Target, the DnaJ domain heat shock protein from Nitratifractor: MDIRKALEILGLPSLVTRREIKERYRQLARRYHPDRDEGDAARMGEINRAYETLMEYVENFRFRFDEEEINRHNPQASLNDKFKM

Starting design, a 68-residue minibinder: SERAEALAVYNRALALYNAGDYPNSFKILSDYIEDGKGAIDDDELFELFFKSNNEVRKLYAAERAAQQ

In silico complex, binder last:
Amino acid sequence: MDIRKALEILGLPSLVTRREIKERYRQLARRYHPDRDEGDAARMGEINRAYETLMEYVENFRFRFDEEEINRHNPQASLNDKFKM
Amino acid sequence: SERAEALAVYNRALALYNAGDYPNSFKILSDYIEDGKGAIDDDELFELFFKSNNEVRKLYAAERAAQQ
């Protein structure tokens, strides 16, 4: 499933933590579980696929640990980089 | 303790899941997660919650299709 579609299905913004994805899924599972008054097996199926899509993306995400990324997170590294010109 | 409680809930739900009793596995996990005792931060417990919910959904979808 497309990441943009998965975010739309879960009603999530483009900047989210892993924990926020899980919390949103819990809310949707409670609301749309088939044995609830608003339950819908087809809707719950879409929600489950969207959740799997995002969690797989998060699990397989490639973090950058190059000098540029390290310097962005470390003010001292930024100063050191300036003196290496 | 909360860790012992979470483990007990997980093991009970897992036994039900492995026996194919997905509705009861889901119910136990759903009730525990609703209490908000850090269950969302327990990856194994939350994954079982997701799997149980999806299996219950499949049962309802199959039942619905058989009625058409």

The site on the target is mostly helical. It includes a basic stretch (Arg18, Arg19, Lys22, Arg26, Arg30), the aromatic rings of Tyr25 and Tyr51, a surface running from Ala41 to Glu52, and the His33-Pro34-Asp35 loop. The binder meets it with its second and third helices and the loop between them.

All structures here are modelled, and every effect on binding is a computed judgement of the interface, not a measurement. Each candidate carries one or more swaps in the binder and is compared with the template, the best design up to that point.

The candidate carrying Phe26Tyr and Asp41Tyr is predicted to underperform the template. On helix 2, Tyr26 still rests against the target's His33. In the loop, Tyr41 touches and hydrogen-bonds to the target's Arg19 but cannot keep the aspartate's salt bridge. Binder Glu34 also loses its bridge to target Arg26, and binder Val56 leaves target His33. Weaker charge pairing may be the cost, though the swaps are not separated.

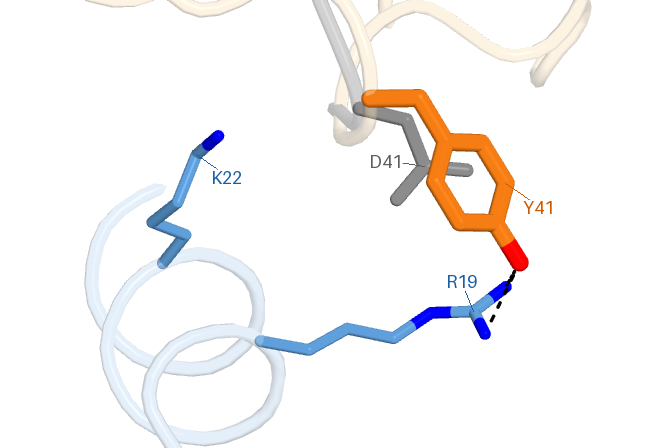
Asp41Tyr beside target Arg19 and Lys22, with the old side chain gray, the new one orange and target residues blue. Throughout, dashed lines are the polar contacts of just the one model drawn; some don't hold up in repeat predictions, and the text doesn't count them.

Asp41Glu with Phe46Met appears to impair predicted binding severely. Glu41 preserves the salt bridge to the target's Arg19. On helix 3, Phe46 lies among the target's Lys22, Tyr25, Arg26 and Tyr51, whereas Met46 reaches only Lys22. The missing ring is the likelier cause, although both swaps could contribute.

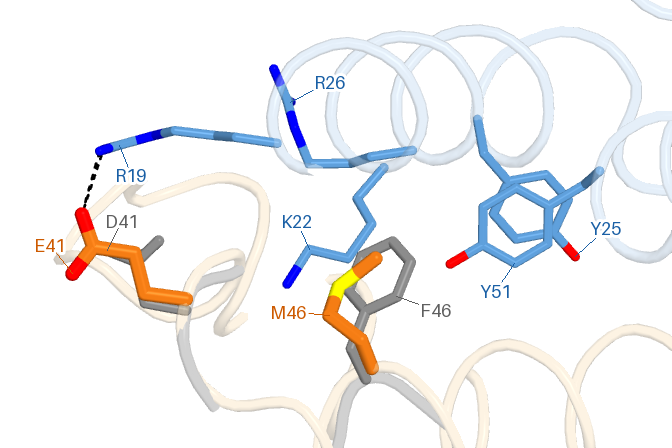
Phe46Met and Asp41Glu with target Arg19, Lys22, Tyr25, Arg26 and Tyr51.

With Ile33Leu applied, predicted binding is enhanced. Both side chains lean from helix 2 onto the target's Arg26, and binder Asn53 gains a contact with target Met44. Leucine generally suits a helix better than beta-branched isoleucine and may seat the binder more comfortably, but the local contacts do not explain the gain. This candidate becomes the template.

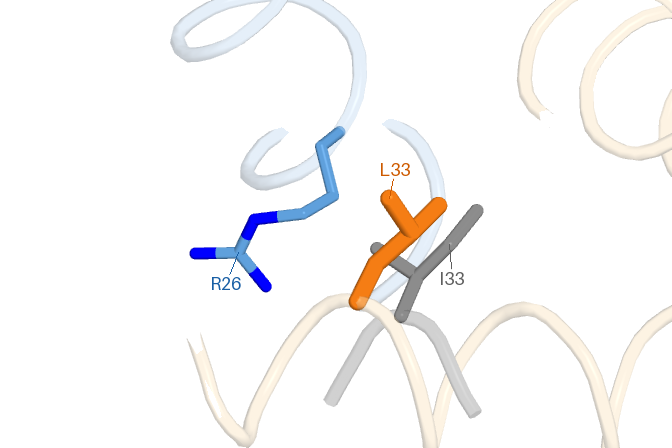
Ile33Leu next to target Arg26.

After Phe50Thr, modelled binding deteriorates. Phe50, on helix 3, spans the target's Tyr25, Asn48, Tyr51 and Glu52, while threonine touches only the tyrosines. The small side chain probably leaves part of this surface uncovered. The template keeps Phe50.

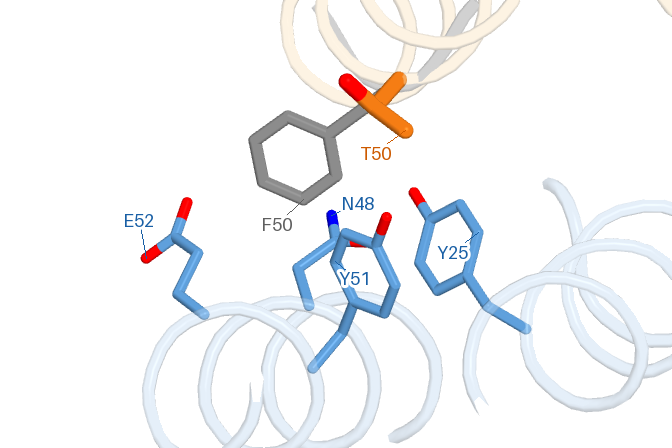
Phe50Thr with target Tyr25, Asn48, Tyr51 and Glu52.

The candidate with Glu34Ile and Phe50Tyr falls far below the template in predicted binding. On helix 2, Ile34 touches the target's Arg30 but gives up the glutamate's salt bridges to Arg26 and Arg30. Tyr50 retains the phenylalanine's partners except target Glu52, and binder Tyr60 loses a hydrogen bond to target Asp35. Either the lost charge or the added hydroxyl could be responsible.

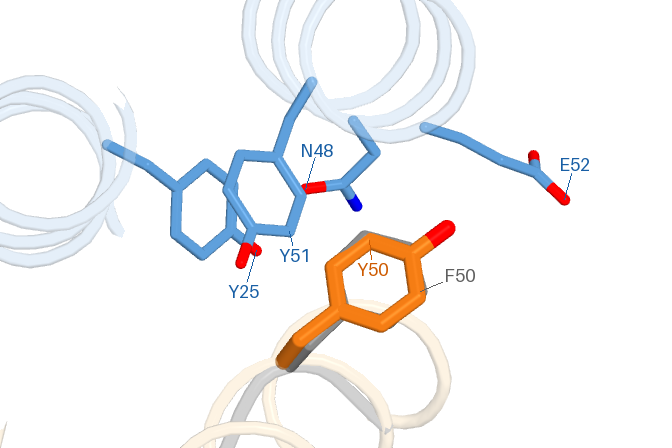
Phe50Tyr with target Tyr25, Asn48, Tyr51 and Glu52.

Ala61Leu appears to have little effect on computed binding. Near the end of helix 3, the alanine has no lasting target contact, while leucine reaches the target's Ala41. Binder Tyr60 also gains contact with Ala41 but lets go of target Asp35, so gain and loss may cancel. The swap is not kept.

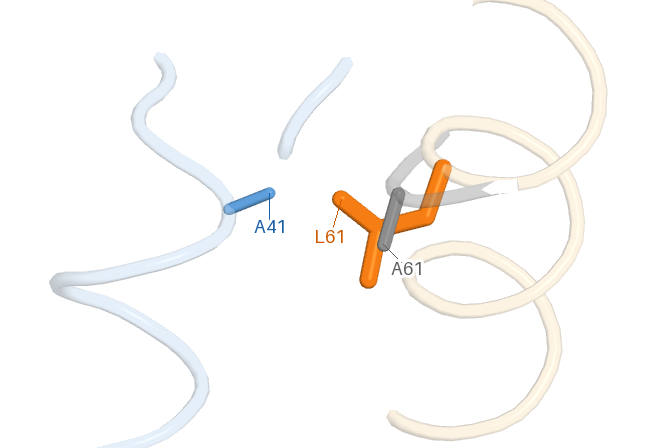
Ala61Leu near target Ala41.

With Leu33Gln and Glu34Asp applied, predicted binding is greatly reduced. Gln33 still touches the target's Arg26, and Asp34 still pairs with its Arg26 and Arg30, though binder Ile40 slips off target Arg19. So similar a set of contacts hardly explains the drop. A more polar residue at 33 may cover the arginine's hydrocarbon stem less well, or the shorter acid may strain the pairing.

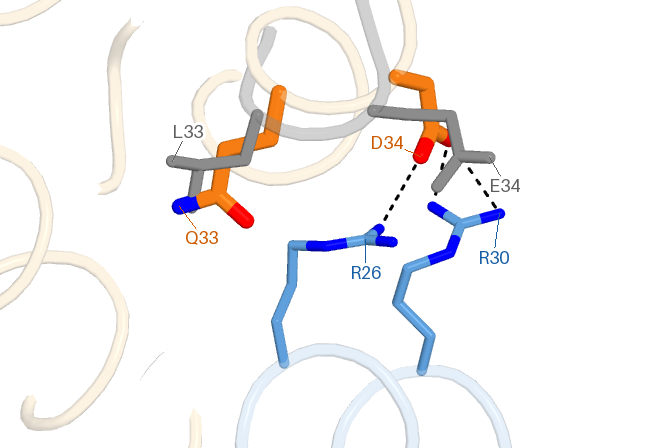
Glu34Asp and Leu33Gln facing target Arg26 and Arg30.

After Val56Ile, modelled binding remains comparable. This helix 3 position faces the target's loop, where valine touches His33 and isoleucine touches Pro34 instead. The extra carbon seems merely to shift the contact, and valine stays.

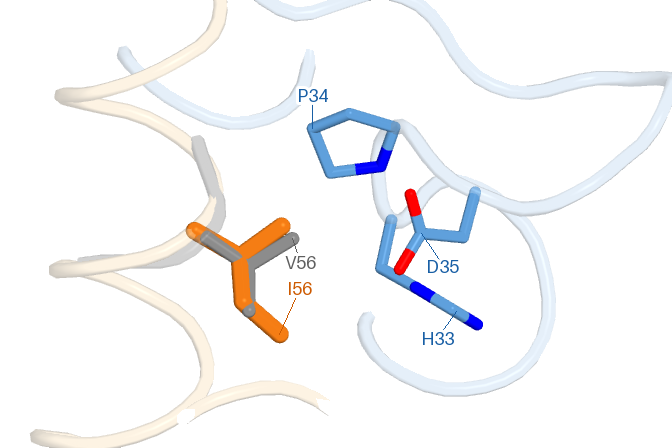
Val56Ile beside target His33, Pro34 and Asp35.

The Arg57Lys candidate is predicted to bind less well than the template. Arg57 stretches from helix 3 across the target's Ala41, Met44 and Gly45. Lysine keeps the charge but touches only Gly45, and binder Tyr60 loses its close contact with target Asp35. Losing Met44 while retaining a positive charge may be a poor trade.

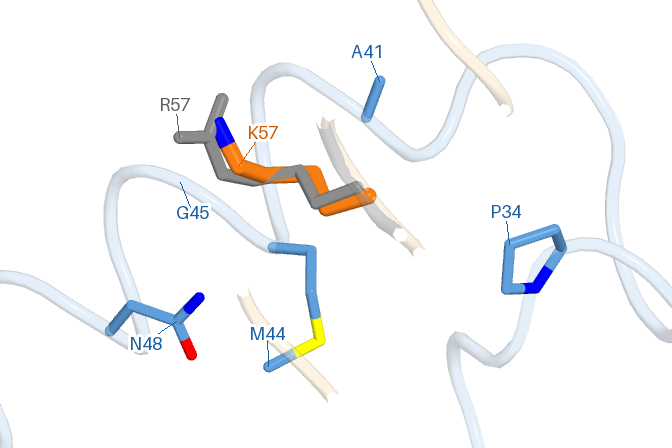
Arg57Lys with target Pro34, Ala41, Met44, Gly45 and Asn48.

Phe46Asn appears to weaken predicted binding sharply. Asparagine touches the target's Lys22 and hydrogen-bonds to its Arg26, but abandons Tyr25 and Tyr51. Binder Asp41 gains a salt bridge to target Lys22, yet binder Glu34 loses its bridge to target Arg26, and binder Ile40 loses both target Arg19 and its backbone hydrogen bond to Lys22. The ring seems to anchor its neighbours as well as filling its own niche.

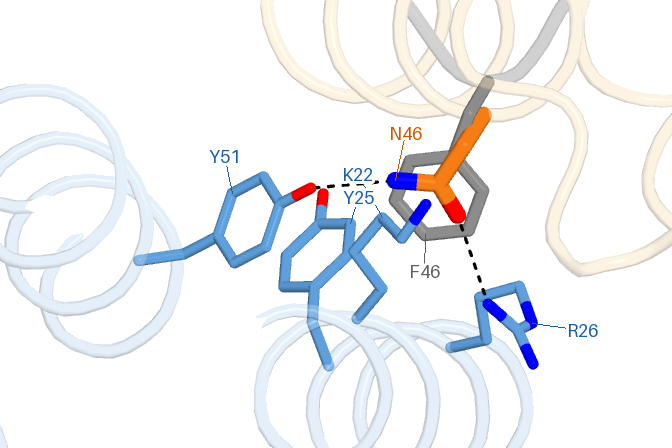
Phe46Asn among target Lys22, Tyr25, Arg26 and Tyr51.

With Phe50Leu applied, computed binding is much reduced. Leucine keeps the target's Tyr25 and Tyr51 but misses Asn48 and Glu52, and binder Phe46 loses contact with target Arg26. Hydrophobicity alone seems insufficient without the reach of a flat ring. The contacts at position 50 do not explain why leucine fares worse than threonine.

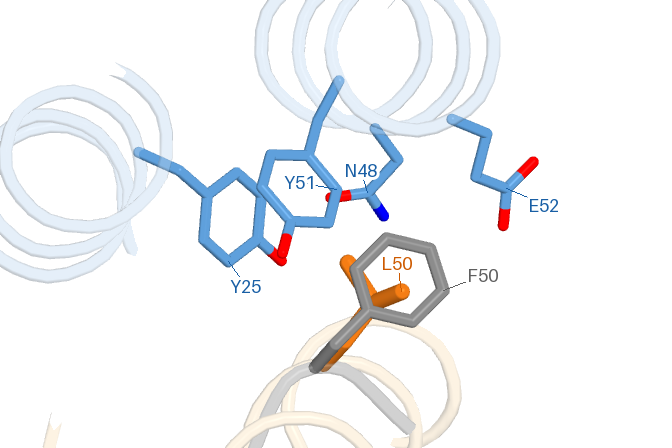
Phe50Leu with target Tyr25, Asn48, Tyr51 and Glu52.

After Ile40Tyr, predicted binding declines. The loop isoleucine nestles against the target's Arg19, Lys22 and Glu23. Tyrosine keeps Arg19, Glu23 and the backbone hydrogen bond to Lys22, but trades close packing with Lys22 for contact and a hydrogen bond with Arg26. Binder Tyr60 also loses its hydrogen bond to target Asp35. The larger ring may unsettle the fit despite its new bond.

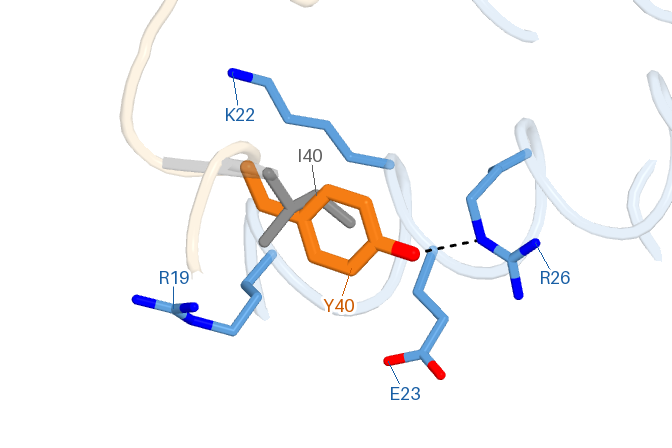
Ile40Tyr with target Arg19, Lys22, Glu23 and Arg26.

The candidate carrying Phe26Tyr and Phe46Arg is predicted to perform far worse than the template. It cannot be placed reliably on the target, so its contacts are unknown. In the template, Phe26 touches the target's Ala29 and His33, and Phe46 sits between its Lys22 and Arg26. An arginine there would plausibly be repelled, though this pair does not isolate that effect.

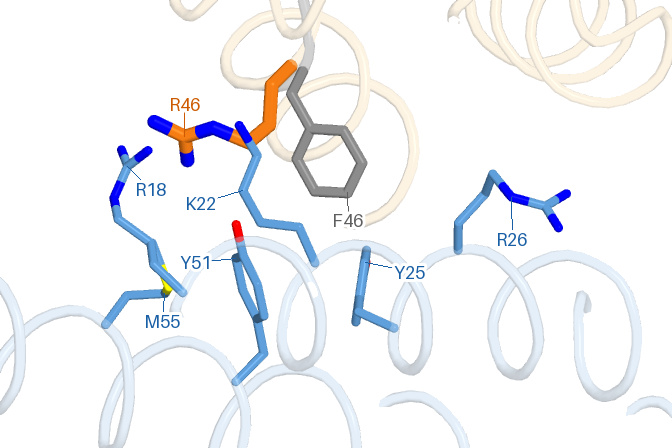
Phe46Arg, with the variant laid onto the template's pose, amid target Arg18, Lys22, Tyr25, Arg26, Tyr51 and Met55.

Asn54Asp with Arg57Ala appears to improve predicted binding. On helix 3, Asp54 keeps the asparagine's contact and hydrogen bond with the target's Asn48 and adds a salt bridge to its Arg49. Ala57 gives up target Ala41 and Gly45 but, unlike lysine, retains Met44. Binder Ile40 loses target Arg19. Both swaps make the binder more negative, which may suit this basic site, but neither can be credited alone. Both enter the template, joining Leu33.

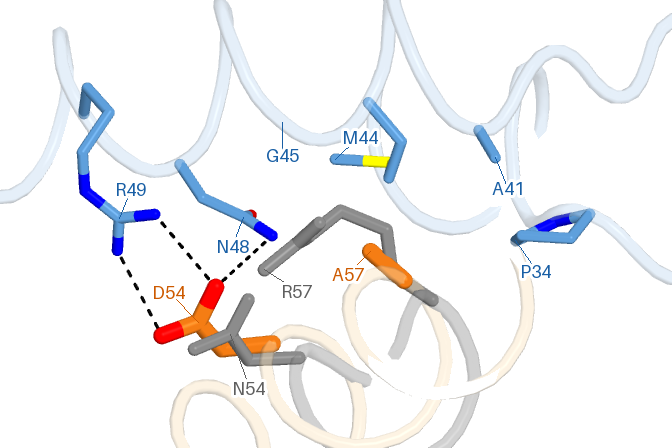
Arg57Ala and Asn54Asp with target Pro34, Ala41, Met44, Gly45, Asn48 and Arg49.

With Ser30Glu applied, modelled binding is maintained. The serine on helix 2 only grazes the target's Arg30, whereas glutamate lies against it and forms salt bridges to both Arg26 and Arg30. Binder Ile40 regains target Arg19. These arginines already pair with binder Glu34, so another acid may add little. The template is unchanged.

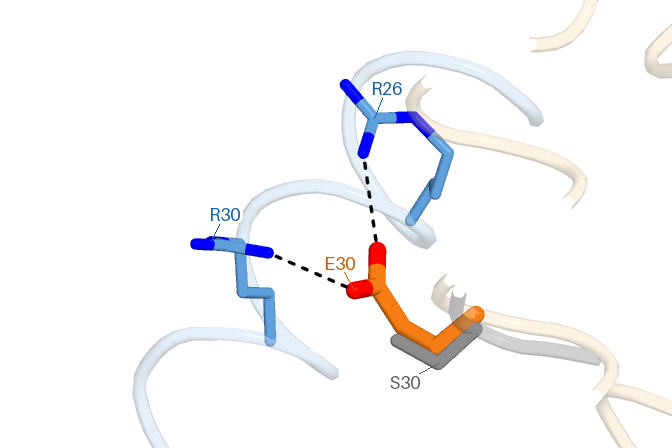
Ser30Glu facing target Arg26 and Arg30.

After Ala61Leu, now on the template with Asp54 and Ala57, predicted binding again stays comparable. Leucine reaches the target's Ala41 and Ala42, where alanine makes no lasting contact. This patch at the rim probably buries too little surface to matter, and the swap is set aside.

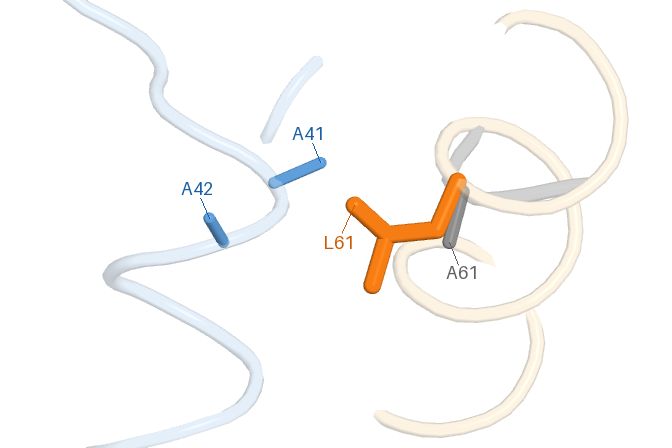
Ala61Leu near target Ala41 and Ala42.

The Phe50Met candidate is predicted to trail the template by a wide margin. Methionine keeps the phenylalanine's contacts with the target's Tyr25, Tyr51 and Glu52 but, like threonine and leucine, misses Asn48. A flexible chain apparently cannot fill this space as the rigid ring does.

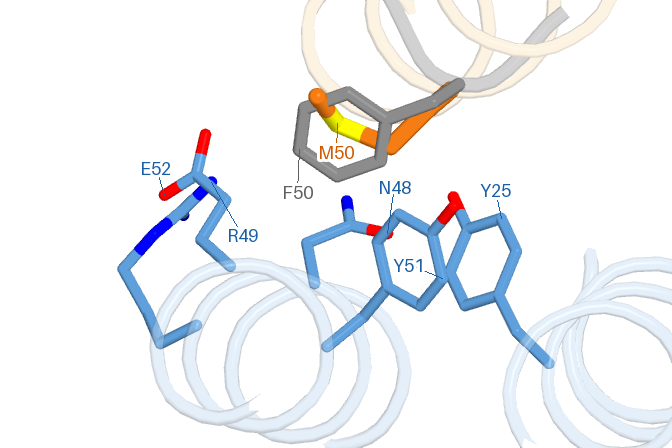
Phe50Met with target Tyr25, Asn48, Arg49, Tyr51 and Glu52.

Ser30Glu with Lys37Pro appears to leave computed binding about where it is. Glu30 turns the serine's glancing contact into salt bridges with the target's Arg30 and Arg36, and binder Ile40 regains target Arg19. Loop position 37 has no stable target contact as lysine or proline. The glutamate's shifting partners suggest a loose, exposed pairing. Neither swap is kept.

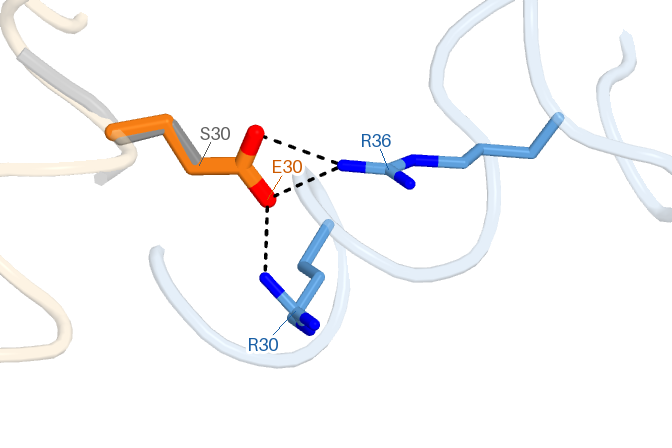
Ser30Glu with target Arg30 and Arg36.

With Ser30Glu and Ala61Leu applied together, predicted binding is maintained. Glu30 bridges to the target's Arg30, and Leu61 touches its Ala41 and Ala42. Binder Ile40 regains target Arg19, while binder Asn53 loses a hydrogen bond to target Asn48. These swaps, each neutral alone, bring no clear gain in combination, and the template stands.

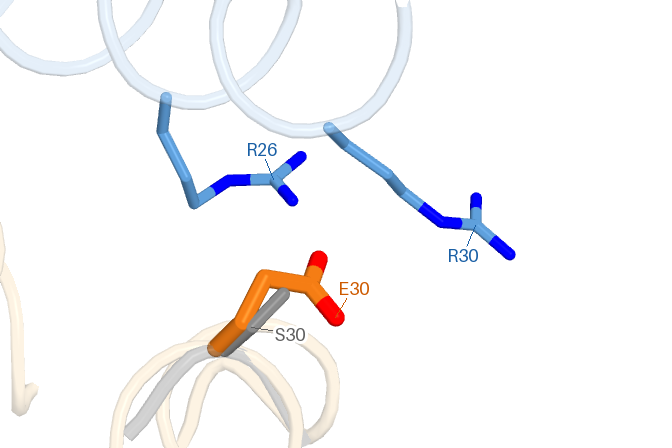
Ser30Glu beside target Arg26 and Arg30.

The best design overall carries Ile33Leu, Asn54Asp and Arg57Ala. It is predicted to bind far better than the start, and its interface is modelled with confidence.

Final design: SERAEALAVYNRALALYNAGDYPNSFKILSDYLEDGKGAIDDDELFELFFKSNDEVAKLYAAERAAQQ

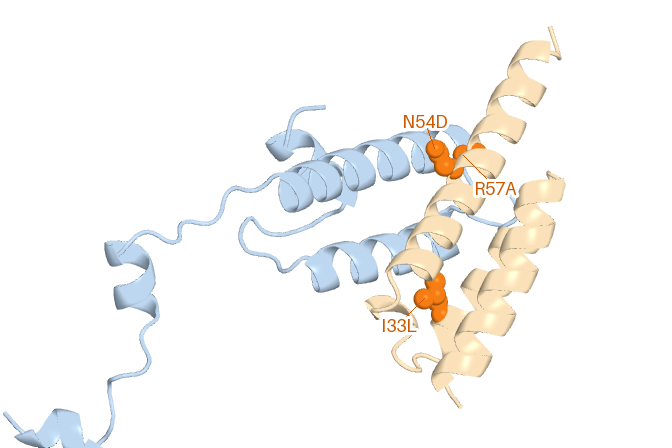
The whole final complex, with the target pale blue, the binder pale orange and side chains that differ from the start as orange spheres.

For this target, the predictions favor a core of phenylalanines at binder positions 46 and 50, covering the target's Tyr25 and Tyr51 and reaching toward Lys22 and Arg26 on one side and Asn48 and Glu52 on the other. Every candidate that replaces either ring loses ground. Around that core they favor leucine at binder position 33 against target Arg26, isoleucine over tyrosine at 40, and aspartate at 54, facing target Asn48 and Arg49, together with alanine at 57 against target Met44.

The favored design also sets acids against the basic stretch: binder Glu34 with target Arg26 and Arg30, Asp41 with Arg19, and Asp43 with Arg18 and Lys22. Evidence for Glu34 and Asp41 comes only from paired swaps, and Asp43 is untested, as are the binder's Phe49, Asn53 and Tyr60, which complete the contact along helix 3. The predictions argue against small, polar or flexible replacements for the core rings and against lysine at 57. Extra contacts at binder positions 30 and 61, or a larger side chain at 56, are tolerated but bring no predicted gain.